# Redesigning a nanobody against a NifU family protein

The target was a bacterial NifU family protein.

Target sequence: MAETVTSNGPAAGAGTPATEVGTPATGAGTRERVEAVLEMIRPYVQADGGDIELVDIVEDIVQIRLAGACVGCMYSMMTLQAGIERMLKEQVPEIKAVEAIPF

Starting nanobody: QVKLQESGGGLVQPGESLTLSCAVSVRVRLSTVLGWYRQAPGKQREMVASIDFFGAADYLDSVKGRFTVSRDNTKNTVKLQMNSLKPEDTAIYYCNAEDQSRYPAIHYWGQGTQVTVSS

Here is the predicted structure of the unmutated complex.
């Protein structure tokens, strides 16, 4: 008898926006899912003195702007861009590439 | 204050699997590389697997295809899935956090957990 609460985590987190962190809902549009991934990363970039802005998504190419001195926030702008691209392709498979827009 | 605590070690038979887990209390940054090292008796400590914030992993050649490292940036944990274990995998396994935001990079180590693969 004892009803075991299923571990379908999304329902368990219904009262908090935490479910939106890092895992967008199935059926969400590409932009929403890209934004969710970037929102998960942004606090870490901000803690290192930078920022991430989503500029646009054109033909599945995500255009971002990386603000701040990239040298101080991690290794290099290329490393941060490549890491963001890897994470986006993993979680939003239709994304083809990430482009950094000039400051 | 930085603490790394490993768990999941034990005694297993060849071909079996273990999952190591490490709780990391250091504040994780984009520049923090997490990983696993091991040291067998009489040998130098060697890197087994590492994984950066974005999930890019690197492995010791002898464990590729058998071991998988993963990390959870929200729980600040790193795990090592060890499949198809062999007697030569017997060692003390150490969790490592490498903070690359400064020069020289700073390494933080756990106390280690024993993995023994016997026949």
């Amino acid at each position: 008898m004892a009803e075991t609460v299923t571990s379908n985590g999304p329902a368990a987190g219904a009262g908090t926006p935490a479910t939106e962190v890092g895992t967008p809902a199935t059926g969400a549009g590409t932009r929403e899912r890209v934004e969710a991934v970037l929102e998960m990363i942004r606090p870490y970039v901000q803690a290192d003195g930078g920022d991430i802005e989503l500029v646009d998504i054109v033909e599945d190419i995500v255009q971002i702007r990386l603000a701040g001195a990239c040298v101080g926030c991690m290794y290099s702008m290329m490393t941060l861009q490549a890491g963001i691209e890897r994470m986006l392709k993993e979680q939003v498979p239709e994304i083809k590439a990430v482009e950094a827009i000039p400051f | 204050q930085v603490k790394l605590q490993e768990s999941g070690g034990g005694l297993v038979q060849p071909g079996e699997s273990l999952t190591l887990s490490c709780a990391v209390s250091v504040r994780v940054r984009l520049s923090t590389v997490l990983g696993w090292y091991r040291q067998a008796p009489g040998k130098q400590r060697e890197m087994v697997a590492s994984i950066d914030f974005f999930g890019a992993a690197d492995y010791l050649d002898s464990v590729k295809g058998r071991f998988t490292v993963s990390r959870d940036n929200t729980k600040n944990t790193v795990k090592l899935q060890m499949n198809s274990l062999k007697p030569e995998d017997t060692a003390i396994y150490y969790c490592n956090a490498e903070d690359q935001s400064r020069y020289p990079a700073i390494h933080y180590w756990g106390q280690g957990t024993q993995v023994t693969v016997s026949s």

Every structure and binding verdict here was predicted by computer, not measured.

## Round 1: Arg29 to Asn, Phe54 to Leu

In the nanobody's CDR1 loop, Arg29 grazed target Asp48. In CDR2, Phe54 sat in a hydrophobic patch formed by the target's helical residues Ile41, Leu80, Gly83, Ile84 and Met87. The variant underperformed the starting design in silico and could not be placed reliably on the target. Leucine may have been too small to fill the patch.

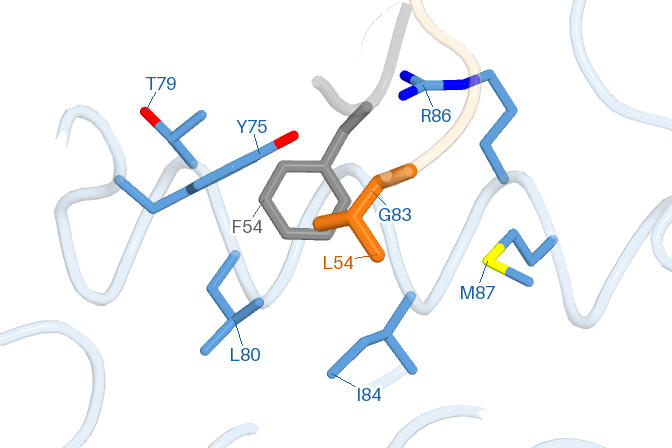
Phe54 to Leu near target Leu80, Ile84 and Met87, with the old side chain gray, the new one orange and target residues blue. The close-ups each come from a single predicted structure, whose polar contacts are dashed; a bond that most other predictions lack is treated as absent in the text.

## Round 2: Asp52 to Glu, Phe54 to Ile

Asp52 in CDR2 had no lasting contact, while Phe54 occupied the patch. These changes were expected to reduce affinity sharply, and no dependable pose emerged. Branched isoleucine was probably a poor substitute for a flat ring.

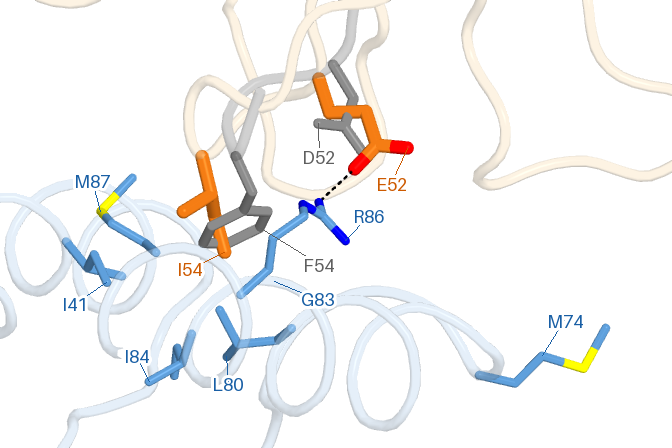
Phe54 to Ile and Asp52 to Glu, with target Ile41, Leu80 and Met87.

## Round 3: Arg29 to Leu, Leu30 to Ile, Asp52 to Glu, Gln100 to Leu

Leu30 in CDR1 rested against target Tyr44 and Val45, and Arg29 brushed target Asp48. Asp52 and CDR3's Gln100 lacked regular partners. The variant was predicted to bind more weakly. Its placement was uncertain, but losing a positive charge near Asp48 could have contributed.

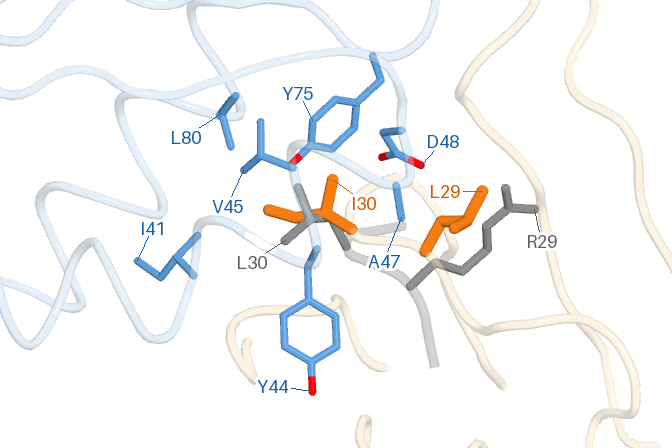
Leu30 to Ile and Arg29 to Leu, with target Tyr44, Val45 and Asp48.

## Round 4: Leu30 to Asn, Ser31 to Val, Phe54 to Tyr, Ala56 to Gln

Leu30 and Phe54 supplied hydrophobic packing, CDR2's Ala56 leaned on target Arg86, and Ser31 made no consistent contact. The combination was predicted to be severely damaging, with no clear binding mode. Burying new polar groups against a greasy surface may have been costly.

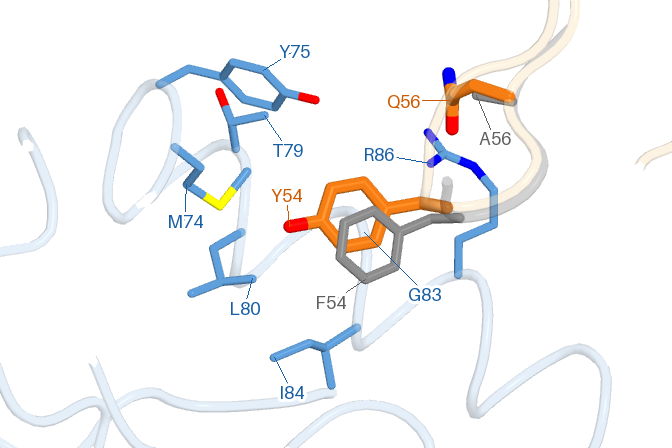
Phe54 to Tyr and Ala56 to Gln, overlaid on the earlier pose near target Leu80 and Arg86.

## Round 5: Ser31 to Asp, Phe54 to Leu, Gly55 to Phe, Gln100 to Arg

Next to the patch-filling Phe54, Gly55 skimmed target Arg86. Ser31 and Gln100 were not steadily engaged. This design underperformed badly in silico. Its contacts were unresolved, though the missing ring at 54 was again a suspect.

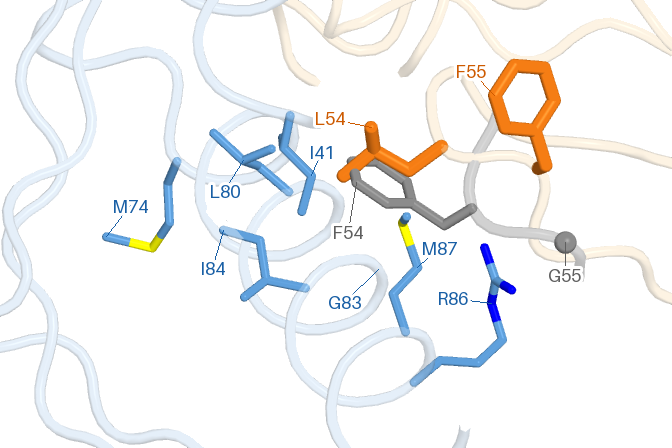
Phe54 to Leu and Gly55 to Phe, with target Ile84, Arg86 and Met87.

## Round 6: Leu30 to Ser, Asp52 to Tyr

Leu30 covered target Tyr44 and Val45, whereas Asp52 had no stable partner. Much weaker binding was predicted, without a trustworthy pose. Small, polar serine may have given up leucine's packing, or tyrosine may have crowded CDR2.

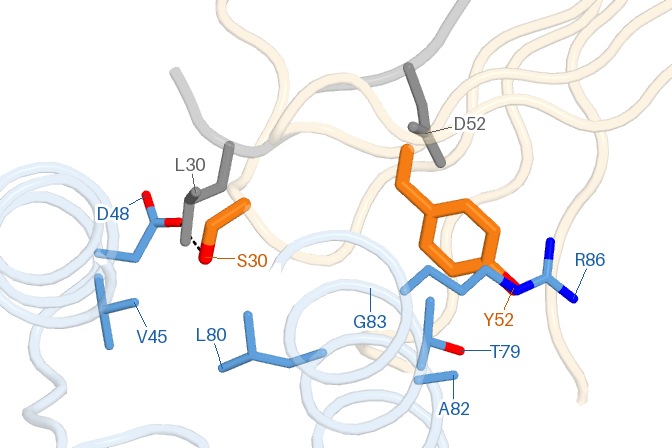
Leu30 to Ser and Asp52 to Tyr, with target Val45, Leu80 and Arg86.

## Round 7: Phe53 to Leu, Ala56 to Tyr

Phe53 in CDR2 lay against target Tyr44 and Met87, and Ala56 against target Arg86. The pair was expected to reduce affinity. The modelled complex was unreliable, leaving lost aromatic packing and excess bulk at 56 as possible causes.

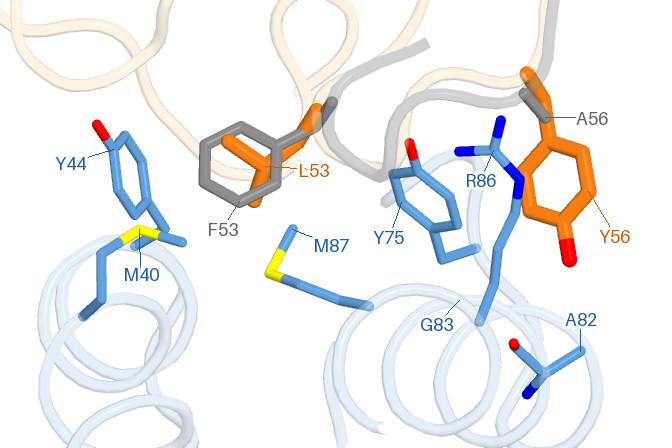
Phe53 to Leu and Ala56 to Tyr, with target Tyr44, Arg86 and Met87.

## Round 8: Arg29 to Lys, Leu30 to Gln, Phe53 to Asn, Phe54 to Asn

Arg29 just reached target Asp48, and the other three formed the nanobody's hydrophobic contact with the target helices. The changes were predicted to be highly damaging, and no convincing pose remained. Polar amides were presumably ill suited to that surface.

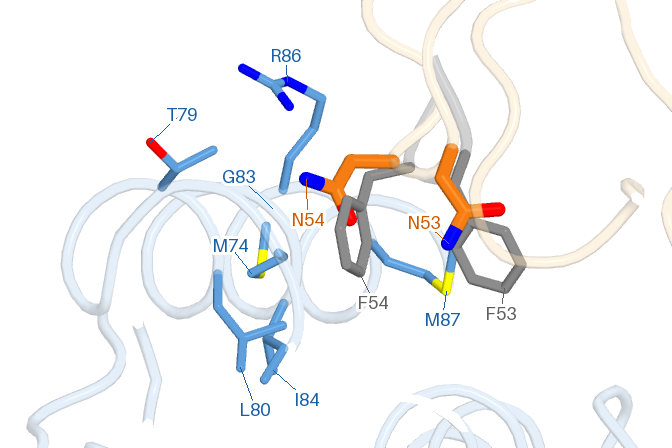
Phe54 to Asn and Phe53 to Asn, overlaid on the earlier pose near target Ile84 and Met87.

## Round 9: Val28 to Phe, Leu30 to Arg, Phe53 to Arg, Phe54 to Tyr

Val28 in CDR1 lightly touched target Tyr44, Leu30 and Phe53 pressed against it, and Phe54 filled the patch. Affinity was expected to fall steeply. The variant could not be positioned with confidence, perhaps because charged arginines resist burial among nonpolar residues.

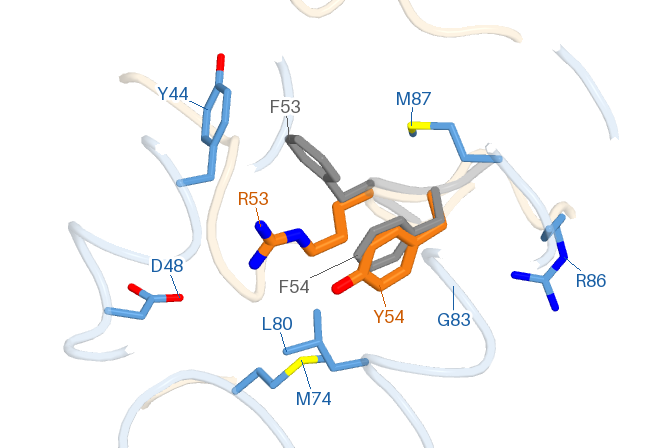
Phe54 to Tyr and Phe53 to Arg, overlaid on the earlier pose near target Tyr44 and Met87.

## Round 10: Leu30 to Phe, Phe54 to Leu, Ala56 to Ile, Ala105 to Ser

Leu30, Phe54 and Ala56 all met the target helices, while Ala105 in CDR3 had no persistent contact. The design was predicted to bind far more weakly, in no settled orientation. All three contact positions stayed hydrophobic, suggesting that shape mattered too.

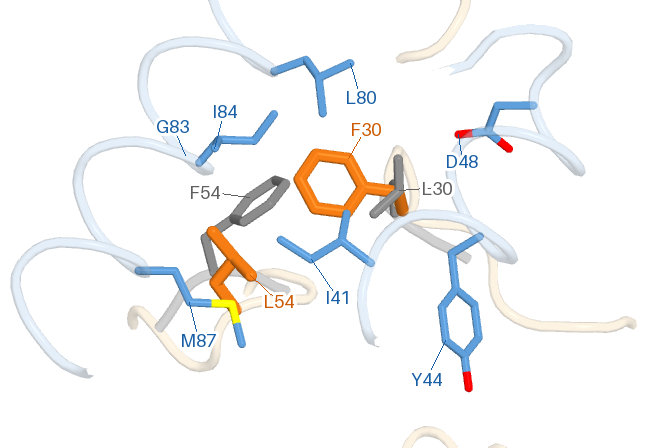
Phe54 to Leu and Leu30 to Phe, with target Ile41, Tyr44 and Met87.

## Round 11: Ser101 to Arg

Ser101 in CDR3 had no regular target partner. Its replacement underperformed in silico, so the starting design remained the current lead. Arg101 only grazed target Asp48, the nanobody shifted, and Ala56 lost its packing against target Arg86. The glancing contact apparently did not repay that disturbance.

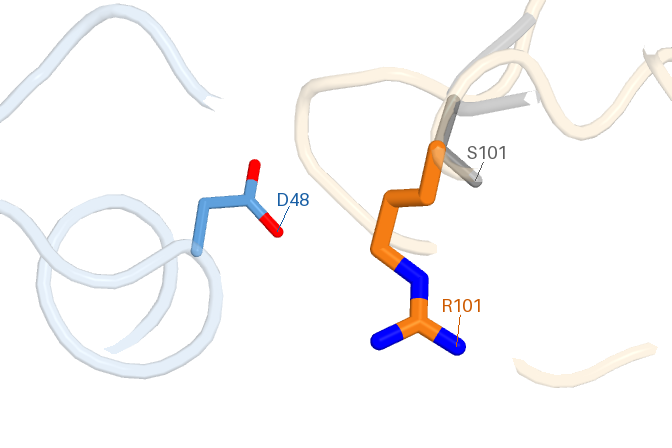
Ser101 to Arg beside target Asp48.

## Round 12: Val28 to Phe, Arg29 to Lys, Ala56 to Ser, Arg102 to Ser

Val28 and Arg29 brushed target Tyr44 and Asp48 respectively, Ala56 rested on target Arg86, and CDR3's Arg102 lacked a steady contact. The set was predicted to be damaging. With no reliable structure, the cause stayed unclear.

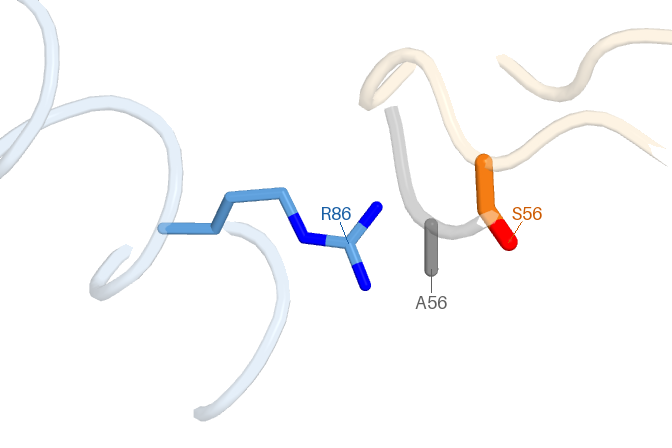
Ala56 to Ser beside target Arg86.

## Round 13: Gly55 to His

Gly55, lacking a side chain, scarcely reached target Arg86. Histidine was expected to enhance affinity, and this variant became the current lead. His55 hydrogen-bonded to target Glu20 and Glu90 and packed against target Met87 and Glu90. A ring able to donate hydrogen bonds probably suited this border between hydrophobic and acidic surfaces.

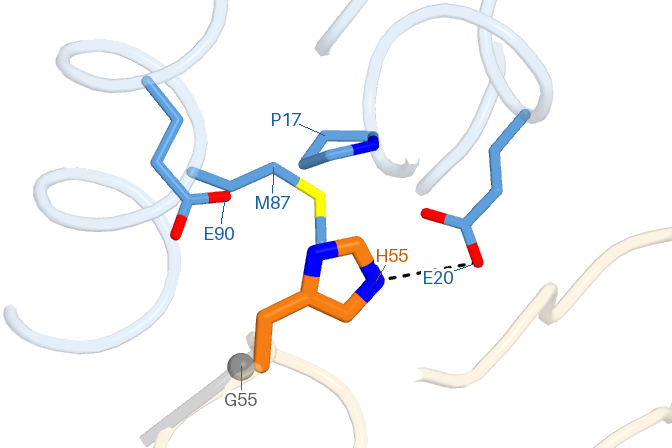
Gly55 to His among target Glu20, Met87 and Glu90.

## Round 14: Val28 to Met, Ala56 to Gly

Val28 skimmed target Tyr44, and Ala56 leaned on target Arg86. The variant outperformed the current lead in silico and replaced it. Met28 and Gly56 touched those same partners only lightly, so contacts did not explain the gain. Glycine may have let CDR2 settle more comfortably.

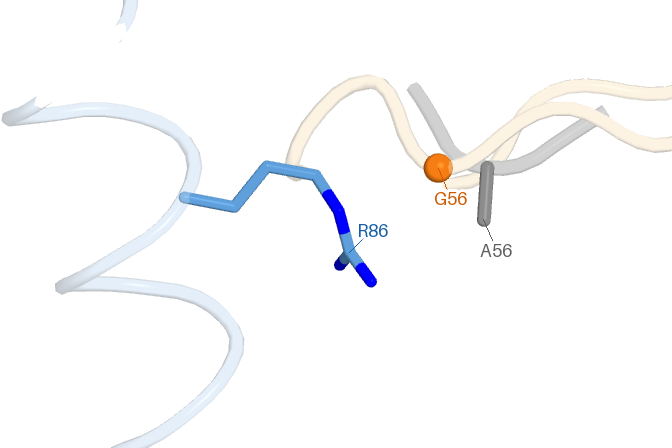
Ala56 to Gly beside target Arg86.

## Round 15: Arg29 to Lys, Phe53 to Met, Phe54 to Trp, His55 to Asn

By now, Arg29 formed a salt bridge with target Asp48, and Phe53 met target Ile41 and Tyr44. Phe54 filled the patch, and His55 engaged the target glutamates. Replacing all four was expected to reduce affinity greatly, and left no credible pose. Tryptophan may have been too large, although any of the changes could have contributed.

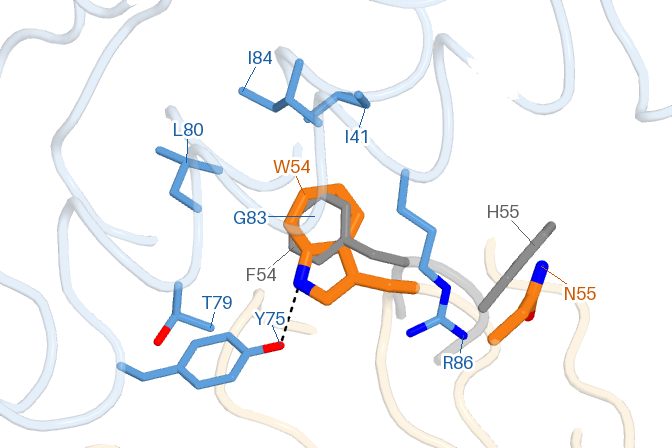
Phe54 to Trp and His55 to Asn, with target Ile41, Leu80 and Arg86.

## Round 16: Phe54 to Leu

In the current lead, Phe54 contacted the whole patch plus target Tyr75. This change alone was predicted to be severely damaging. Leu54 kept target Ile41, Gly83 and Met87 and gained a backbone hydrogen bond to target Arg86, but lost target Tyr75, Leu80 and Ile84. Hydrogen bonds from Leu30's backbone to target Tyr75 and from His55 to target Glu20 also disappeared. The ring likely both filled the patch and positioned its neighbors.

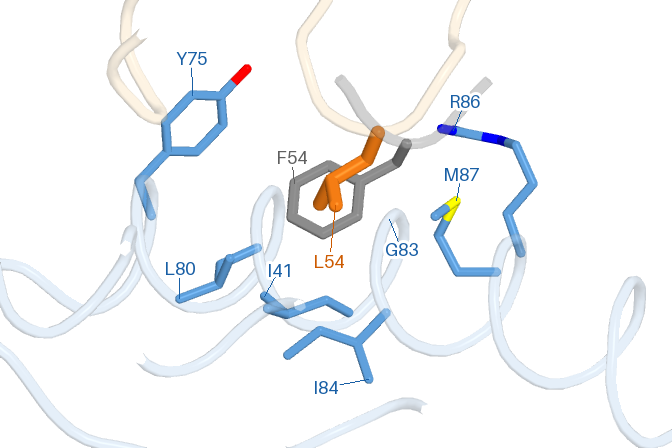
Phe54 to Leu among target Ile41, Tyr75, Leu80, Ile84 and Met87.

## Round 17: Arg27 to Ala, Met28 to Val, Thr32 to Trp, Gln100 to Lys

In CDR1, Arg27 and Thr32 had no stable contacts, and Met28 grazed target Tyr44. Gln100 now lay against target Met74. The variant was predicted to bind more tightly and became the current lead.

Ala27 and Trp32 found no lasting partners, while Val28 and Lys100 only brushed target Tyr44 and Met74 respectively. Arg29, however, gained a hydrogen bond to the backbone of target Ala47. The benefit may have been indirect, and no single change could be credited.

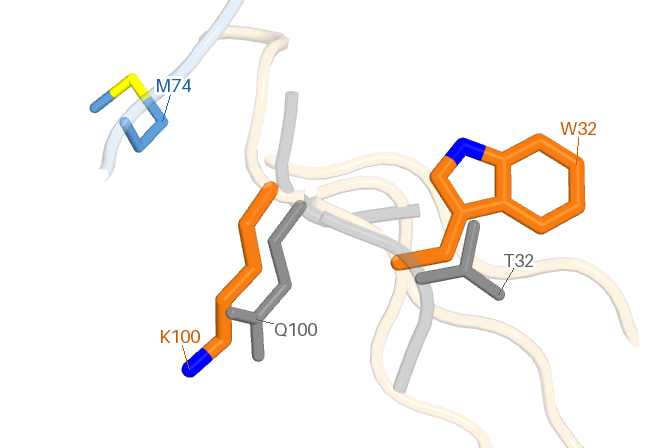
Gln100 to Lys and Thr32 to Trp, with target Met74.

## Round 18: Pro104 to Asp, Ile106 to Thr

Neither CDR3 residue consistently touched the target. The changes were predicted to be tolerated, with binding about the same, and were not kept. The replacements also made no steady contact, which probably explained the indifference.

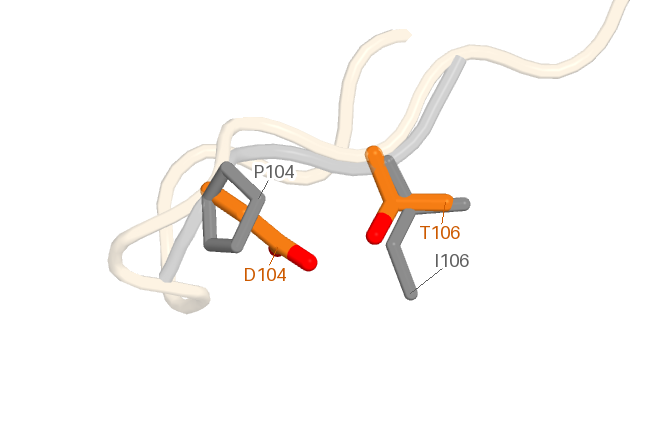
Pro104 to Asp and Ile106 to Thr, with the earlier nanobody overlaid on the new pose and no target residue near enough to draw.

## Round 19: His107 to Asp

His107, also in CDR3, had no regular partner. Predicted affinity was essentially unchanged, and the current lead stayed. The pose shifted, but Asp107 remained unengaged, suggesting that this position contributed little.

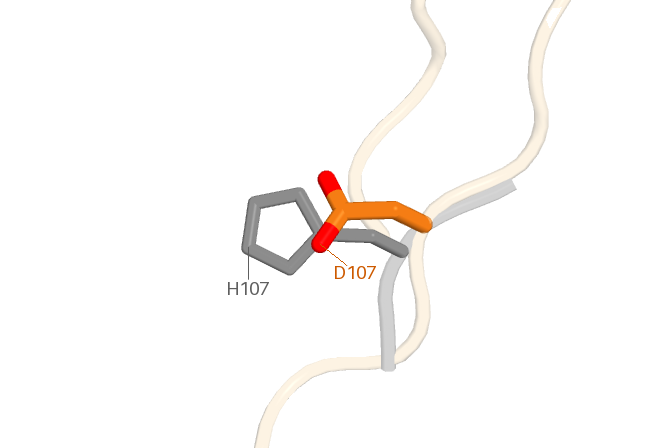
His107 to Asp, with no target residue close enough to show.

## The final design

The best design came from round 17 and far outperformed the start in silico, with a confidently modelled interface. It carried Arg27 to Ala, Thr32 to Trp, Gly55 to His, Ala56 to Gly and Gln100 to Lys, with position 28 back to valine.

Final sequence: QVKLQESGGGLVQPGESLTLSCAVSVAVRLSWVLGWYRQAPGKQREMVASIDFFHGADYLDSVKGRFTVSRDNTKNTVKLQMNSLKPEDTAIYYCNAEDKSRYPAIHYWGQGTQVTVSS

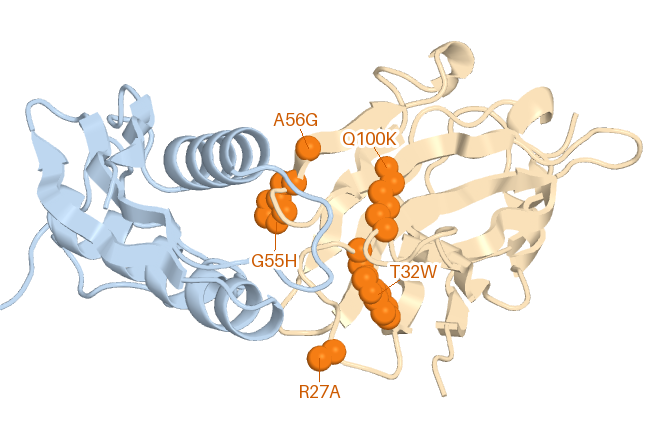
The final complex, with the target pale blue, the nanobody pale orange and side chains that differ from the start as orange spheres.

## What this target wants from a binder

Above all, the predictions favored phenylalanine at nanobody position 54, against target Ile41, Leu80, Gly83, Ile84 and Met87. Every variant replacing it underperformed, though only leucine was tested alone. They also favored hydrophobic support from Phe53, on target Ile41 and Tyr44, and Leu30, on target Val45 and Tyr75, although that evidence came from combined changes.

Around this core, the models favored polar partners for the target's acids. Histidine at 55, reaching target Glu20 and Glu90, was the only gain isolated to one change. In the final model, Arg29 also paired with target Asp48, while framework Asn73 hydrogen-bonded to target Glu20 and Ser101 to the backbone of target Gly72.

The predictions argued against polar, charged or reshaped side chains in the core, against arginine at 101 and, more tentatively, against bulk at 56. Positions 104, 106 and 107 tolerated the changes tried but offered no predicted gain.